# Side-chain substitutions in a minibinder designed against a ComEA family protein

The target is a ComEA family DNA-binding protein from Moraxellaceae, with the sequence: MPAQAQVCTPTLTPEQAFLAVTNLTGTNGGSTKSSANDLANLPKVININTASEAELTQLDGIGAKKAQQIILYRQMIAPFATADDLANVKGIGKATVDKNRHRITTQ

The starting design is a minibinder of 80 residues: MERLRKMLRYFKNQDFKKMEDFLRFVENFERDARGDPEVSLKHRRRVEDFRRRLERVRHDERKLDKAIEEFLRIMEDILA

Predicted structure:
């Protein structure tokens, strides 16, 4: 009898992240707004050192091929120290970096 | 050797714009070559010597294209 299963805190309603059930009950007065606030609370900031190819393609002017080059650069040369280092990637120029600077992080 | 071959393939598809990036690539190749038991001591020394020579001219971007050509030959020789 593993105690972990009985103490597991996801709790009464295990899929509380899936609050669709509770919205029908209405007792929680739930905060579907909380989910919207989580999206609004997250800056649209992409960490270019950890982002997936799909996340990288969200950057303006960066498609799948350029996203692959970003990943290869950080693997073969160095993690990006600043957003400006993106311009060192093949196919990415300073203009593209400047367009995306406000939503790029290296941390 | 597989990682070093991947590095050569990447290198052949790049247009290094900055000496700094090329130097970092060379440093990474040197490090991975040192960690690879199949790379001879002679080849490791050749890469080290190239990296040291490159560091002496790292401020001179005019030398980048020639240095890239030289390092390509070194890598192809090691991985032949």
């Amino acid at each position: 009898m593993p105690a972990q299963a009985q103490v597991c805190t996801p709790t009464l309603t295990p899929e509380q992240a899936f609050l669709a059930v509770t919205n029908l009950t209405g007792t929680n007065g739930g905060s579907t707004k909380s989910s919207a606030n989580d999206l609004a609370n997250l800056p649209k900031v992409i960490n270019i050192n950890t982002a997936s190819e799909a996340e990288l393609t969200q950057l303006d002017g960066i498609g799948a091929k350029k996203a692959q080059q970003i990943i290869l650069y950080r693997q073969m040369i160095a993690p990006f120290a600043t957003a400006d280092d993106l311009a060192n990637v093949k196919g990415i120029g300073k203009a593209t970096v400047d367009k995306n600077r406000h939503r790029i992080t290296t941390q | 050797m597989e990682r070093l071959r991947k590095m050569l393939r990447y290198f052949k598809n790049q247009d290094f714009k900055k000496m700094e990036d090329f130097l970092r690539f060379v440093e990474n190749f040197e490090r991975d070559a040192r960690g690879d038991p199949e790379v001879s001591l002679k080849h490791r020394r050749r890469v080290e010597d190239f990296r040291r020579r490159l560091e002496r001219v790292r401020h001179d971007e005019r030398k980048l294209d020639k240095a890239i050509e030289e390092f390509l030959r070194i890598m192809e020789d090691i991985l032949a």

The site on the target comprises a helical stretch bearing Q69, L72, Y73, M76 and I77, and a more polar region around N88 and K90. In the starting design, the binder's first helix sets M7 and Y10 against the helical stretch, while its N13 makes a backbone hydrogen bond to target K90. The following loop of the binder contributes Q14 and F16, and its second helix contributes D21, R24, F25 and N28.

All structures and binding effects described here are computed predictions rather than measurements. Each candidate carries one substitution and is compared with the parent sequence, meaning the best design up to that point.

## 1. Y to L at position 10

Once Y is changed to L at position 10, the predicted interaction with the target is severely undermined. Y10, in the binder's first helix, rests against target L72, M76 and I77, whereas the leucine candidate cannot be placed reliably on the target. Leucine is hydrophobic but probably lacks the reach and broad face needed to cover this patch. The starting design remains the parent sequence.

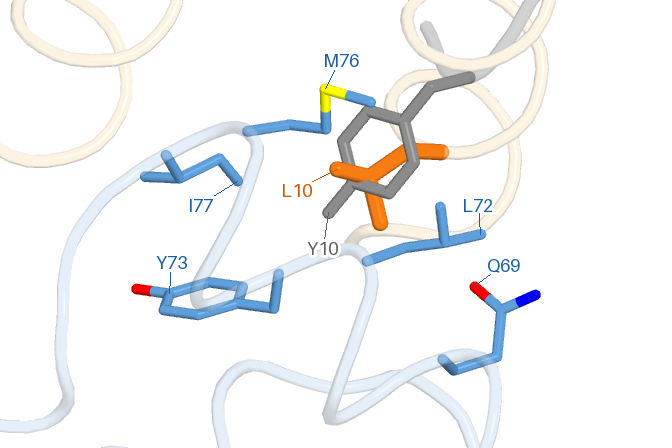
Y to L at position 10, with the old side chain in gray, the new one in orange, and target Q69, L72, Y73, M76 and I77 in blue. Dashes in these pictures mark polar contacts in a single prediction; the description keeps to bonds found in a majority of the models.

## 2. E to R at position 20

When E to R at position 20 is modeled, the complex is stabilized. Neither side chain at this second-helix position keeps a consistent contact with the target in this comparison, so contacts do not explain the gain. Replacing a negative charge with a positive one may improve longer-range electrostatics. R20 is carried forward in the parent sequence.

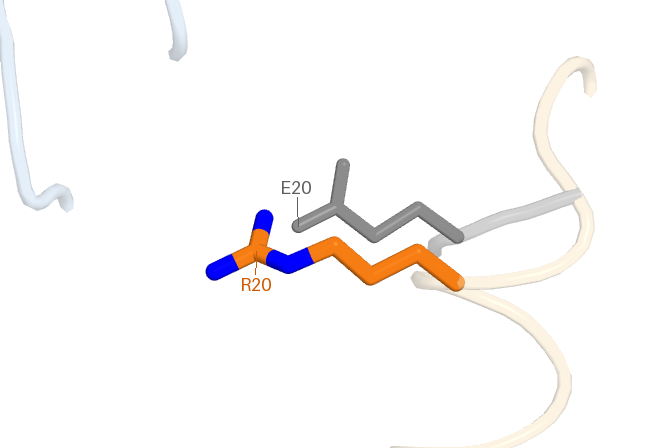
E to R at position 20, with no target residue near enough to be drawn.

## 3. R to E at position 24

With R to E at position 24, the binder is predicted to grip the target less well. Both residues lean from the second helix onto target I77, so the contact itself survives. The cost may lie in the charge reversal, or in glutamate having a shorter nonpolar stem to lay against isoleucine. The parent sequence keeps R24.

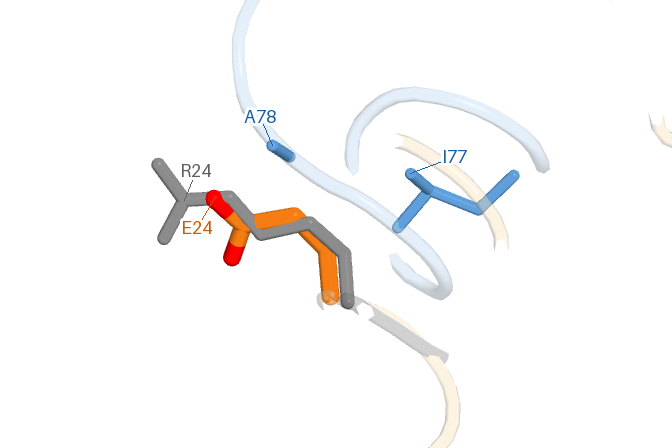
R to E at position 24, beside target I77 and A78.

## 4. K to Y at position 18

K to Y at position 18 yields a binder expected to hold the target less firmly than the parent sequence does. K18, in the binder's loop, lies against target N88 and hydrogen bonds to it, while tyrosine only grazes it. Binder Q14 gains a hydrogen bond to target Q69, apparently too little compensation for the lost polar pairing. The substitution is dropped.

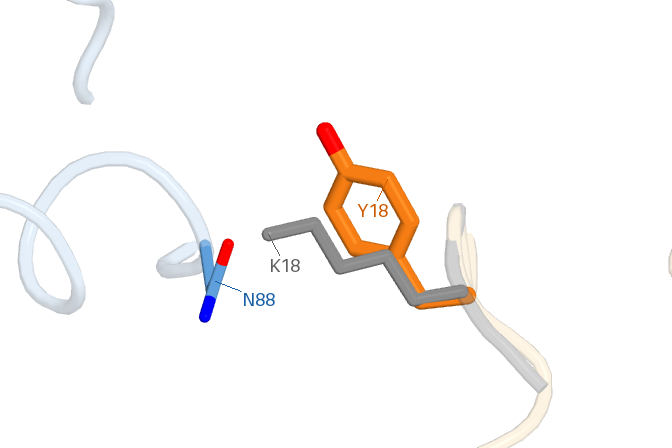
K to Y at position 18, next to target N88.

## 5. M to I at position 7

Introducing M to I at position 7 should make binding much weaker. In the first helix, isoleucine sits against target M76, which methionine only brushes. Binder R3 gains a hydrogen bond to target Q75, binder F25 gains a backbone hydrogen bond with target M76, and binder Y10 reaches target Q69. However, Y10 leaves target M76, and binder K18 loses its hold on target N88. The β-branched side chain may win local packing by displacing more useful interactions. M7 is retained.

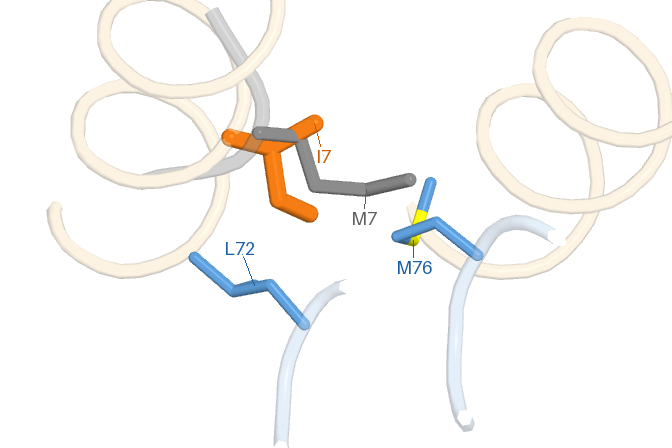
M to I at position 7 near target L72 and M76, with the old binder superimposed on the new pose.

## 6. Y to V at position 10

Compared with the parent sequence, Y to V at position 10 produces far looser predicted binding. Tyrosine's contact with target L72, M76 and I77 gives way to a complex with no well-defined arrangement. Valine is shorter even than leucine and less suited to a helix, so it plausibly leaves the patch uncovered. The candidate is set aside.

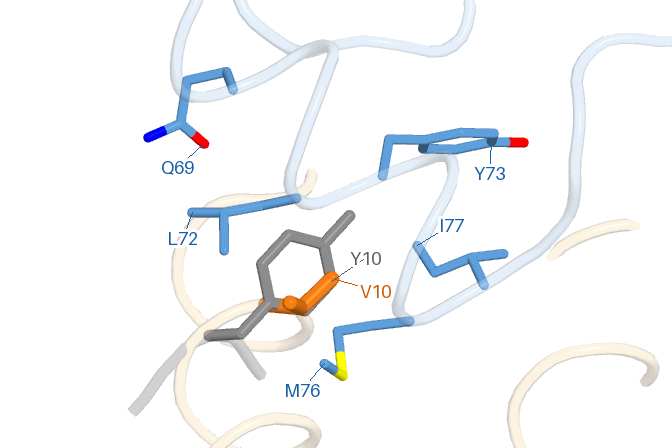
Y to V at position 10, facing target Q69, L72, Y73, M76 and I77.

## 7. Y to E at position 10

Once Y is changed to E at position 10, the modeled interaction is greatly weakened. No dependable binding geometry emerges. In tyrosine's place, glutamate would bring a charge against target L72, M76 and I77, whose nonpolar side chains cannot repay the cost of stripping away its water. Together, the leucine, valine and glutamate results suggest a need for a large aromatic surface, and Y10 stays.

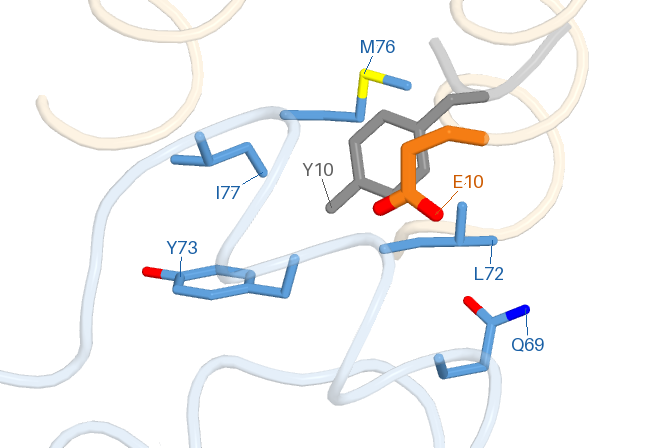
Y to E at position 10, shown with target Q69, L72, Y73, M76 and I77.

## 8. Q to M at position 14

When Q to M at position 14 is modeled, the complex is strongly destabilized. From the binder's loop, Q14 lightly touches target Q69, Y73, I77, N88 and K90, while methionine settles against Y73. These partly polar surroundings may suit an amide, which both donates and accepts hydrogen bonds, better than a nonpolar chain of similar length. The parent sequence is unchanged.

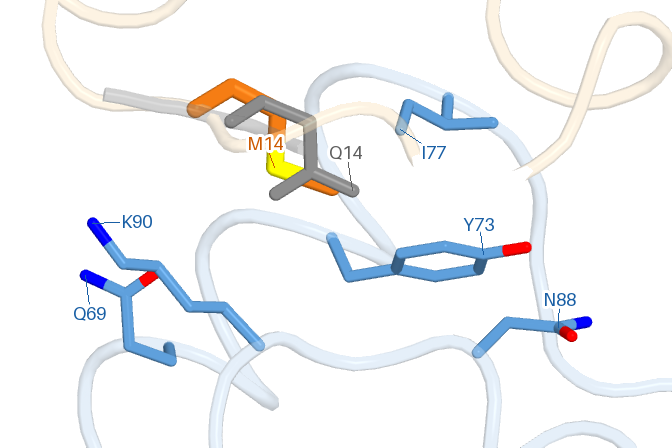
Q to M at position 14, among target Q69, Y73, I77, N88 and K90.

## 9. D to F at position 21

With D to F at position 21, the binder has a poorer predicted grip. D21, in the second helix, hydrogen bonds to target Y73 and lies against Y73 and I77. Phenylalanine cannot make that bond and meets target N88 instead, while binder K18 loses its contacts with N88. These losses probably outweigh a hydrogen bond gained between binder Q14 and target Q69. D21 is kept.

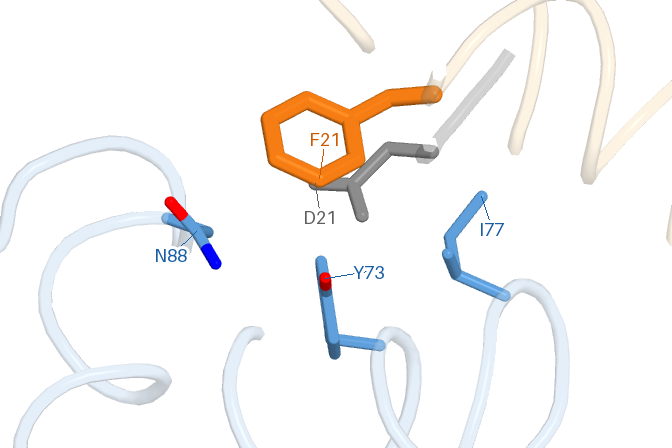
D to F at position 21, with target Y73, I77 and N88.

## 10. R to W at position 24

R to W at position 24 yields a binder predicted to hold the target far less firmly. Arginine rests on target I77, but the tryptophan candidate has no trustworthy bound position. Its rigid ring system may be too bulky here. Like glutamate, it also removes a positive charge and a long flexible chain, either of which could matter. The substitution is discarded.

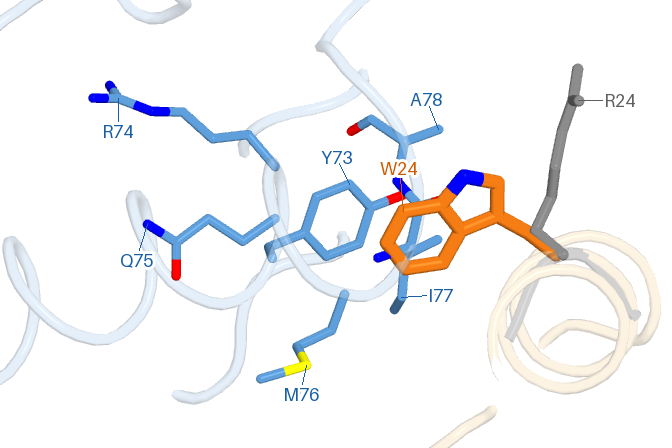
R to W at position 24, with the candidate overlaid on the earlier design's pose beside target Y73 through A78.

## 11. F to D at position 25

Introducing F to D at position 25 should weaken binding greatly. F25, in the second helix, only skims target M76 in the parent sequence, yet with aspartate the placement of the binder becomes uncertain. So light a contact hardly explains the loss. The ring may support the binder's own fold, or a charge may be poorly tolerated beside the nonpolar patch. F25 remains.

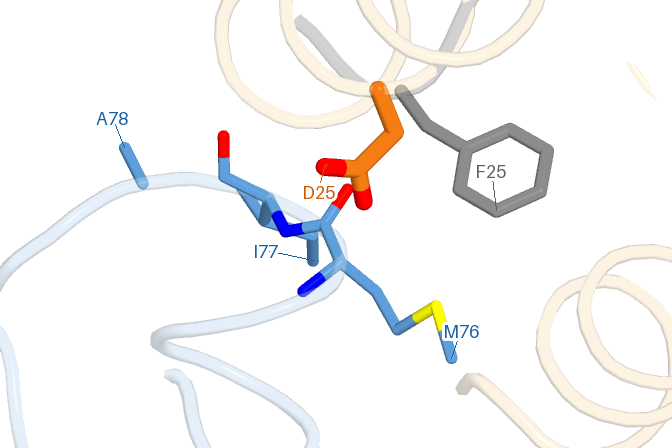
F to D at position 25, with the candidate overlaid on the earlier design's pose near target M76, I77 and A78.

## 12. K to N at position 18

Compared with the parent sequence, K to N at position 18 produces tighter predicted binding. Asparagine preserves the loop's hydrogen bond to target N88, although it gives up lysine's packing there. A short amide has less freedom to lose on binding and may make the bond more cheaply, whereas tyrosine does not make it at all. N18 joins R20 in the parent sequence.

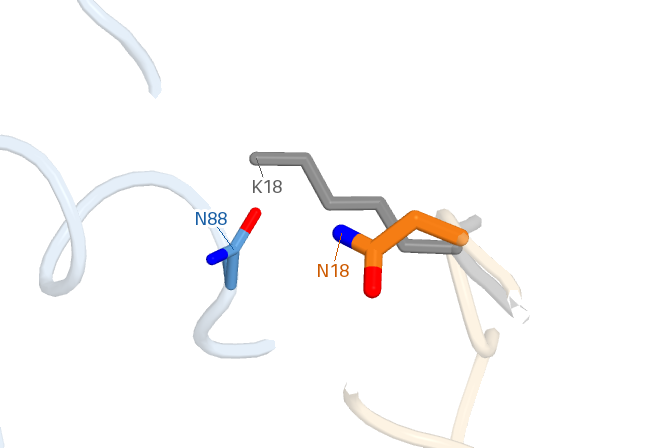
K to N at position 18, beside target N88.

## 13. Q to F at position 14

Once Q is changed to F at position 14, the computed interaction is sharply undermined. Glutamine's glancing contacts with target Q69, I77, N88 and K90 give way to a ring pressed against Y73 and I77, and binder N18 loses its hydrogen bond to target N88. As with methionine, added hydrophobic contact seems a poor exchange for a polar residue in this loop. Q14 is retained.

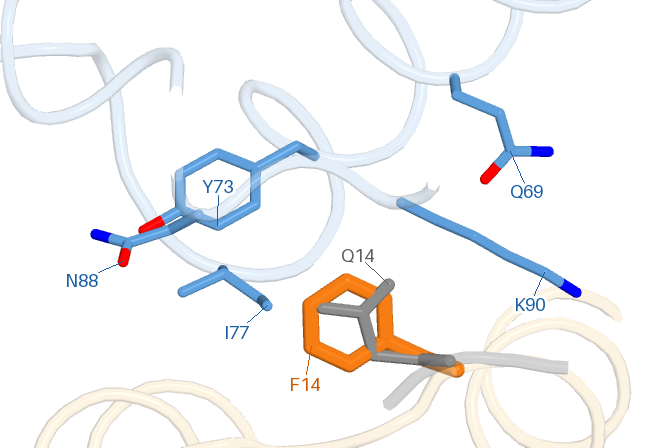
Q to F at position 14, among target Q69, Y73, I77, N88 and K90.

## 14. N to R at position 18

When N to R at position 18 is modeled, the complex is destabilized. Arginine lies against target N88 without asparagine's hydrogen bond. Neighboring interactions present in the parent sequence also vanish: a hydrogen bond from binder K17 to the backbone of target A87, and a salt bridge between binder R20 and target D85. The large side chain may disturb this whole polar network. N18 stays.

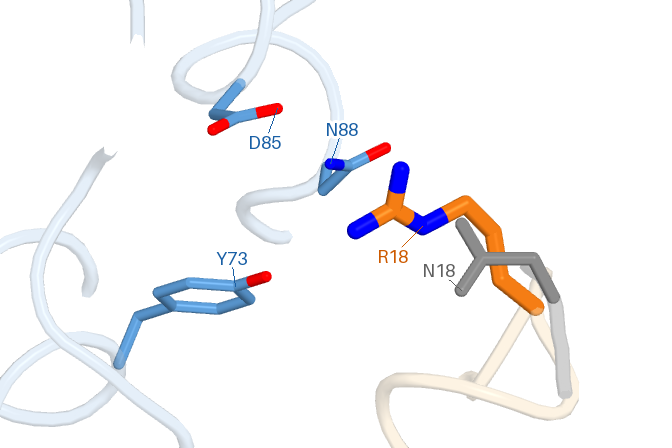
N to R at position 18, near target Y73, D85 and N88.

## 15. N to S at position 28

Introducing N to S at position 28 is expected to make binding far weaker. N28, in the second helix, hydrogen bonds to the backbone of target M76 and I77, and the serine candidate finds no convincing docked arrangement. Serine is polar but probably too short to reproduce these bonds, which may fix the helix in position. The parent sequence keeps N28.

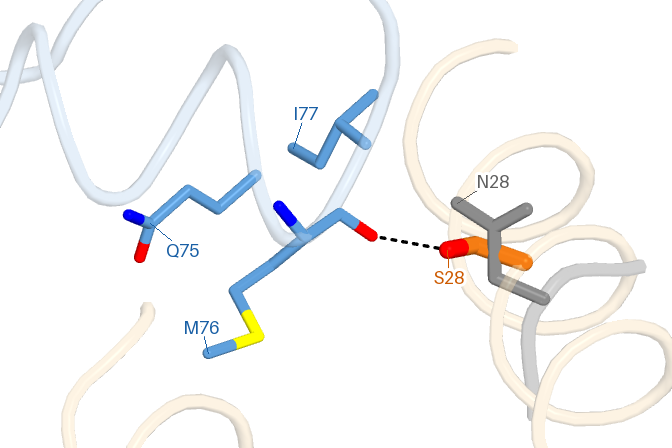
N to S at position 28, alongside target Q75, M76 and I77.

## 16. N to Y at position 13

Relative to the parent sequence, N to Y at position 13 produces much looser modeled binding. N13, at the end of the first helix, makes a backbone hydrogen bond to target K90. With tyrosine, the binder sits differently and the ring meets target M76. A backbone bond can depend on the local shape that side chains permit, which may explain the sensitivity here. The candidate is not carried forward.

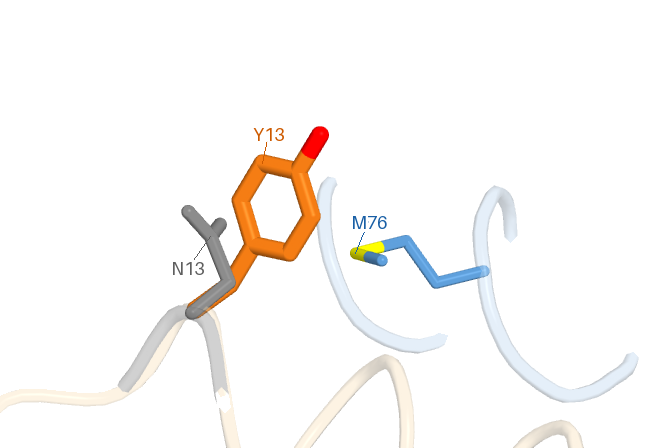
N to Y at position 13 near target M76, with the old binder superimposed on the new pose.

## 17. F to L at position 22

With F to L at position 22, the binder is predicted to grip the target better. Neither residue at this second-helix position makes lasting contact with the target. Binder Q14, however, now rests on target I77 and hydrogen bonds to the backbone of target N88. The smaller side chain may adjust packing within the binder and let the loop seat more closely. L22 enters the parent sequence.

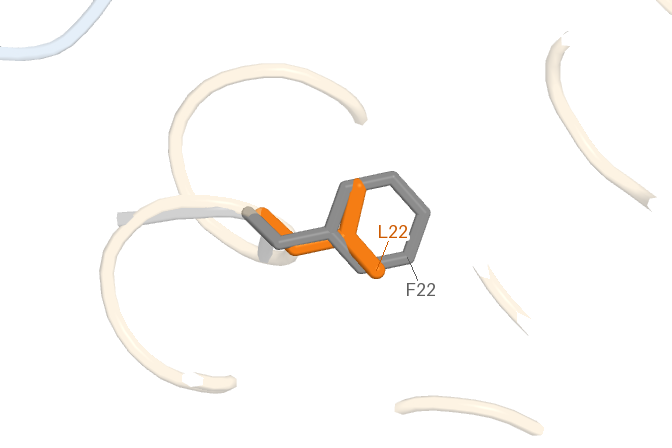
F to L at position 22, with the old binder superimposed on the new pose and no target residue close enough to show.

## 18. K to M at position 6

K to M at position 6 yields a binder expected to hold the target about as firmly as the parent sequence does. K6, in the first helix, lies against target M76, while methionine makes only marginal contact. Neither that packing nor the positive charge appears decisive. With no clear gain, K6 is kept.

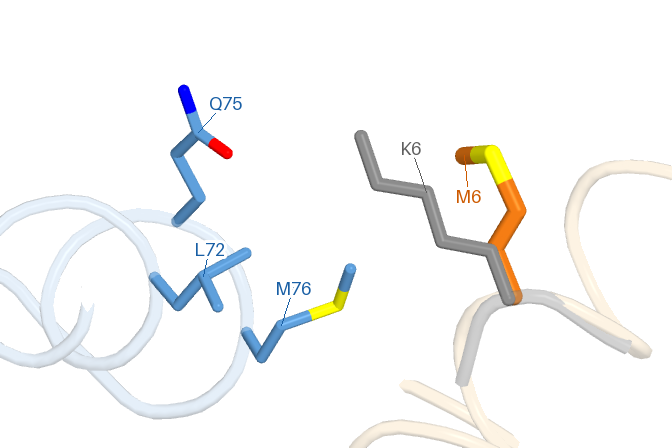
K to M at position 6, facing target L72, Q75 and M76.

## 19. F to Y at position 16

Once F is changed to Y at position 16, the predicted interaction is severely weakened. Both rings reach from the loop to target I77, but with tyrosine, binder Q14 no longer rests on I77. This small change in contacts explains little of so large a loss. The added hydroxyl may crowd the loop or become buried without a partner. F16 is retained.

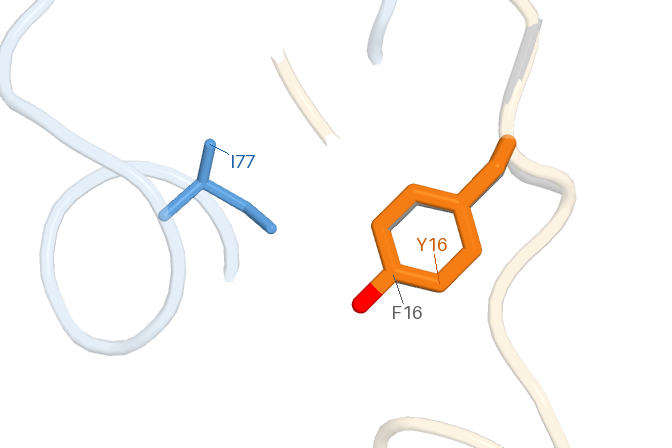
F to Y at position 16, against target I77.

## The resulting design and the preferences of the target

The best design overall is candidate 17, with the sequence: MERLRKMLRYFKNQDFKNMRDLLRFVENFERDARGDPEVSLKHRRRVEDFRRRLERVRHDERKLDKAIEEFLRIMEDILA

It combines E to R at position 20, K to N at position 18 and F to L at position 22. It is predicted to bind far better than the starting design, and its interface is modeled with confidence.

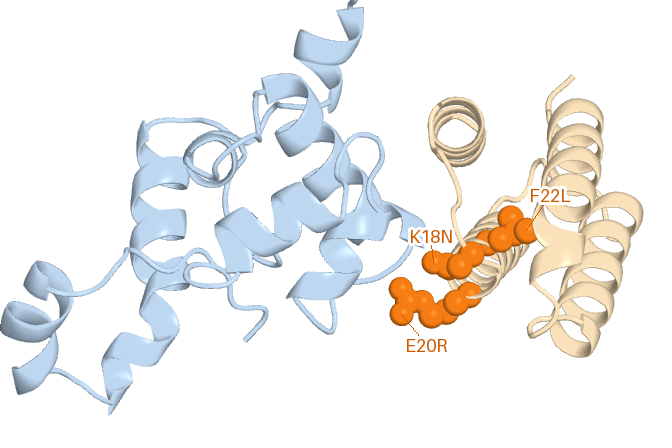
The whole final complex, with the target in pale blue, the binder in pale orange and the side chains that differ from the start as orange spheres.

The predictions favor a binder that covers the target's nonpolar patch with closely fitted side chains. Binder Y10 spans target L72, M76 and I77, supported by F16 on target I77, F25 on target M76, and the long chain of R24 on target I77 and A78. Binder R3 and K6 also lie against target M76, although position 6 tolerates methionine.

Around this patch, the predictions favor polar groups of suitable length. Binder D21 hydrogen bonds to target Y73, N28 to the target backbone at M76 and I77, and N13 makes a backbone bond to target K90. In the binder's loop, amides at positions 14 and 18 engage target N88, and K17 reaches the backbone of target A87 and I92. Binder R20 pairs with target D85 in the final complex, while leucine at position 22 appears to help indirectly.

The predictions disfavor smaller or acidic replacements for binder Y10, aspartate at position 25, glutamate or tryptophan at 24, and serine at 28. They also disfavor hydrophobic residues at 14 and 21, isoleucine at 7, tyrosine at 13 or 16, and residues at 18 that lose the hydrogen bond to target N88. On this target, the modeled gains come from keeping the aromatic contacts intact and refining their surroundings, whereas new packing gained at the expense of the polar network repeatedly lowers predicted affinity.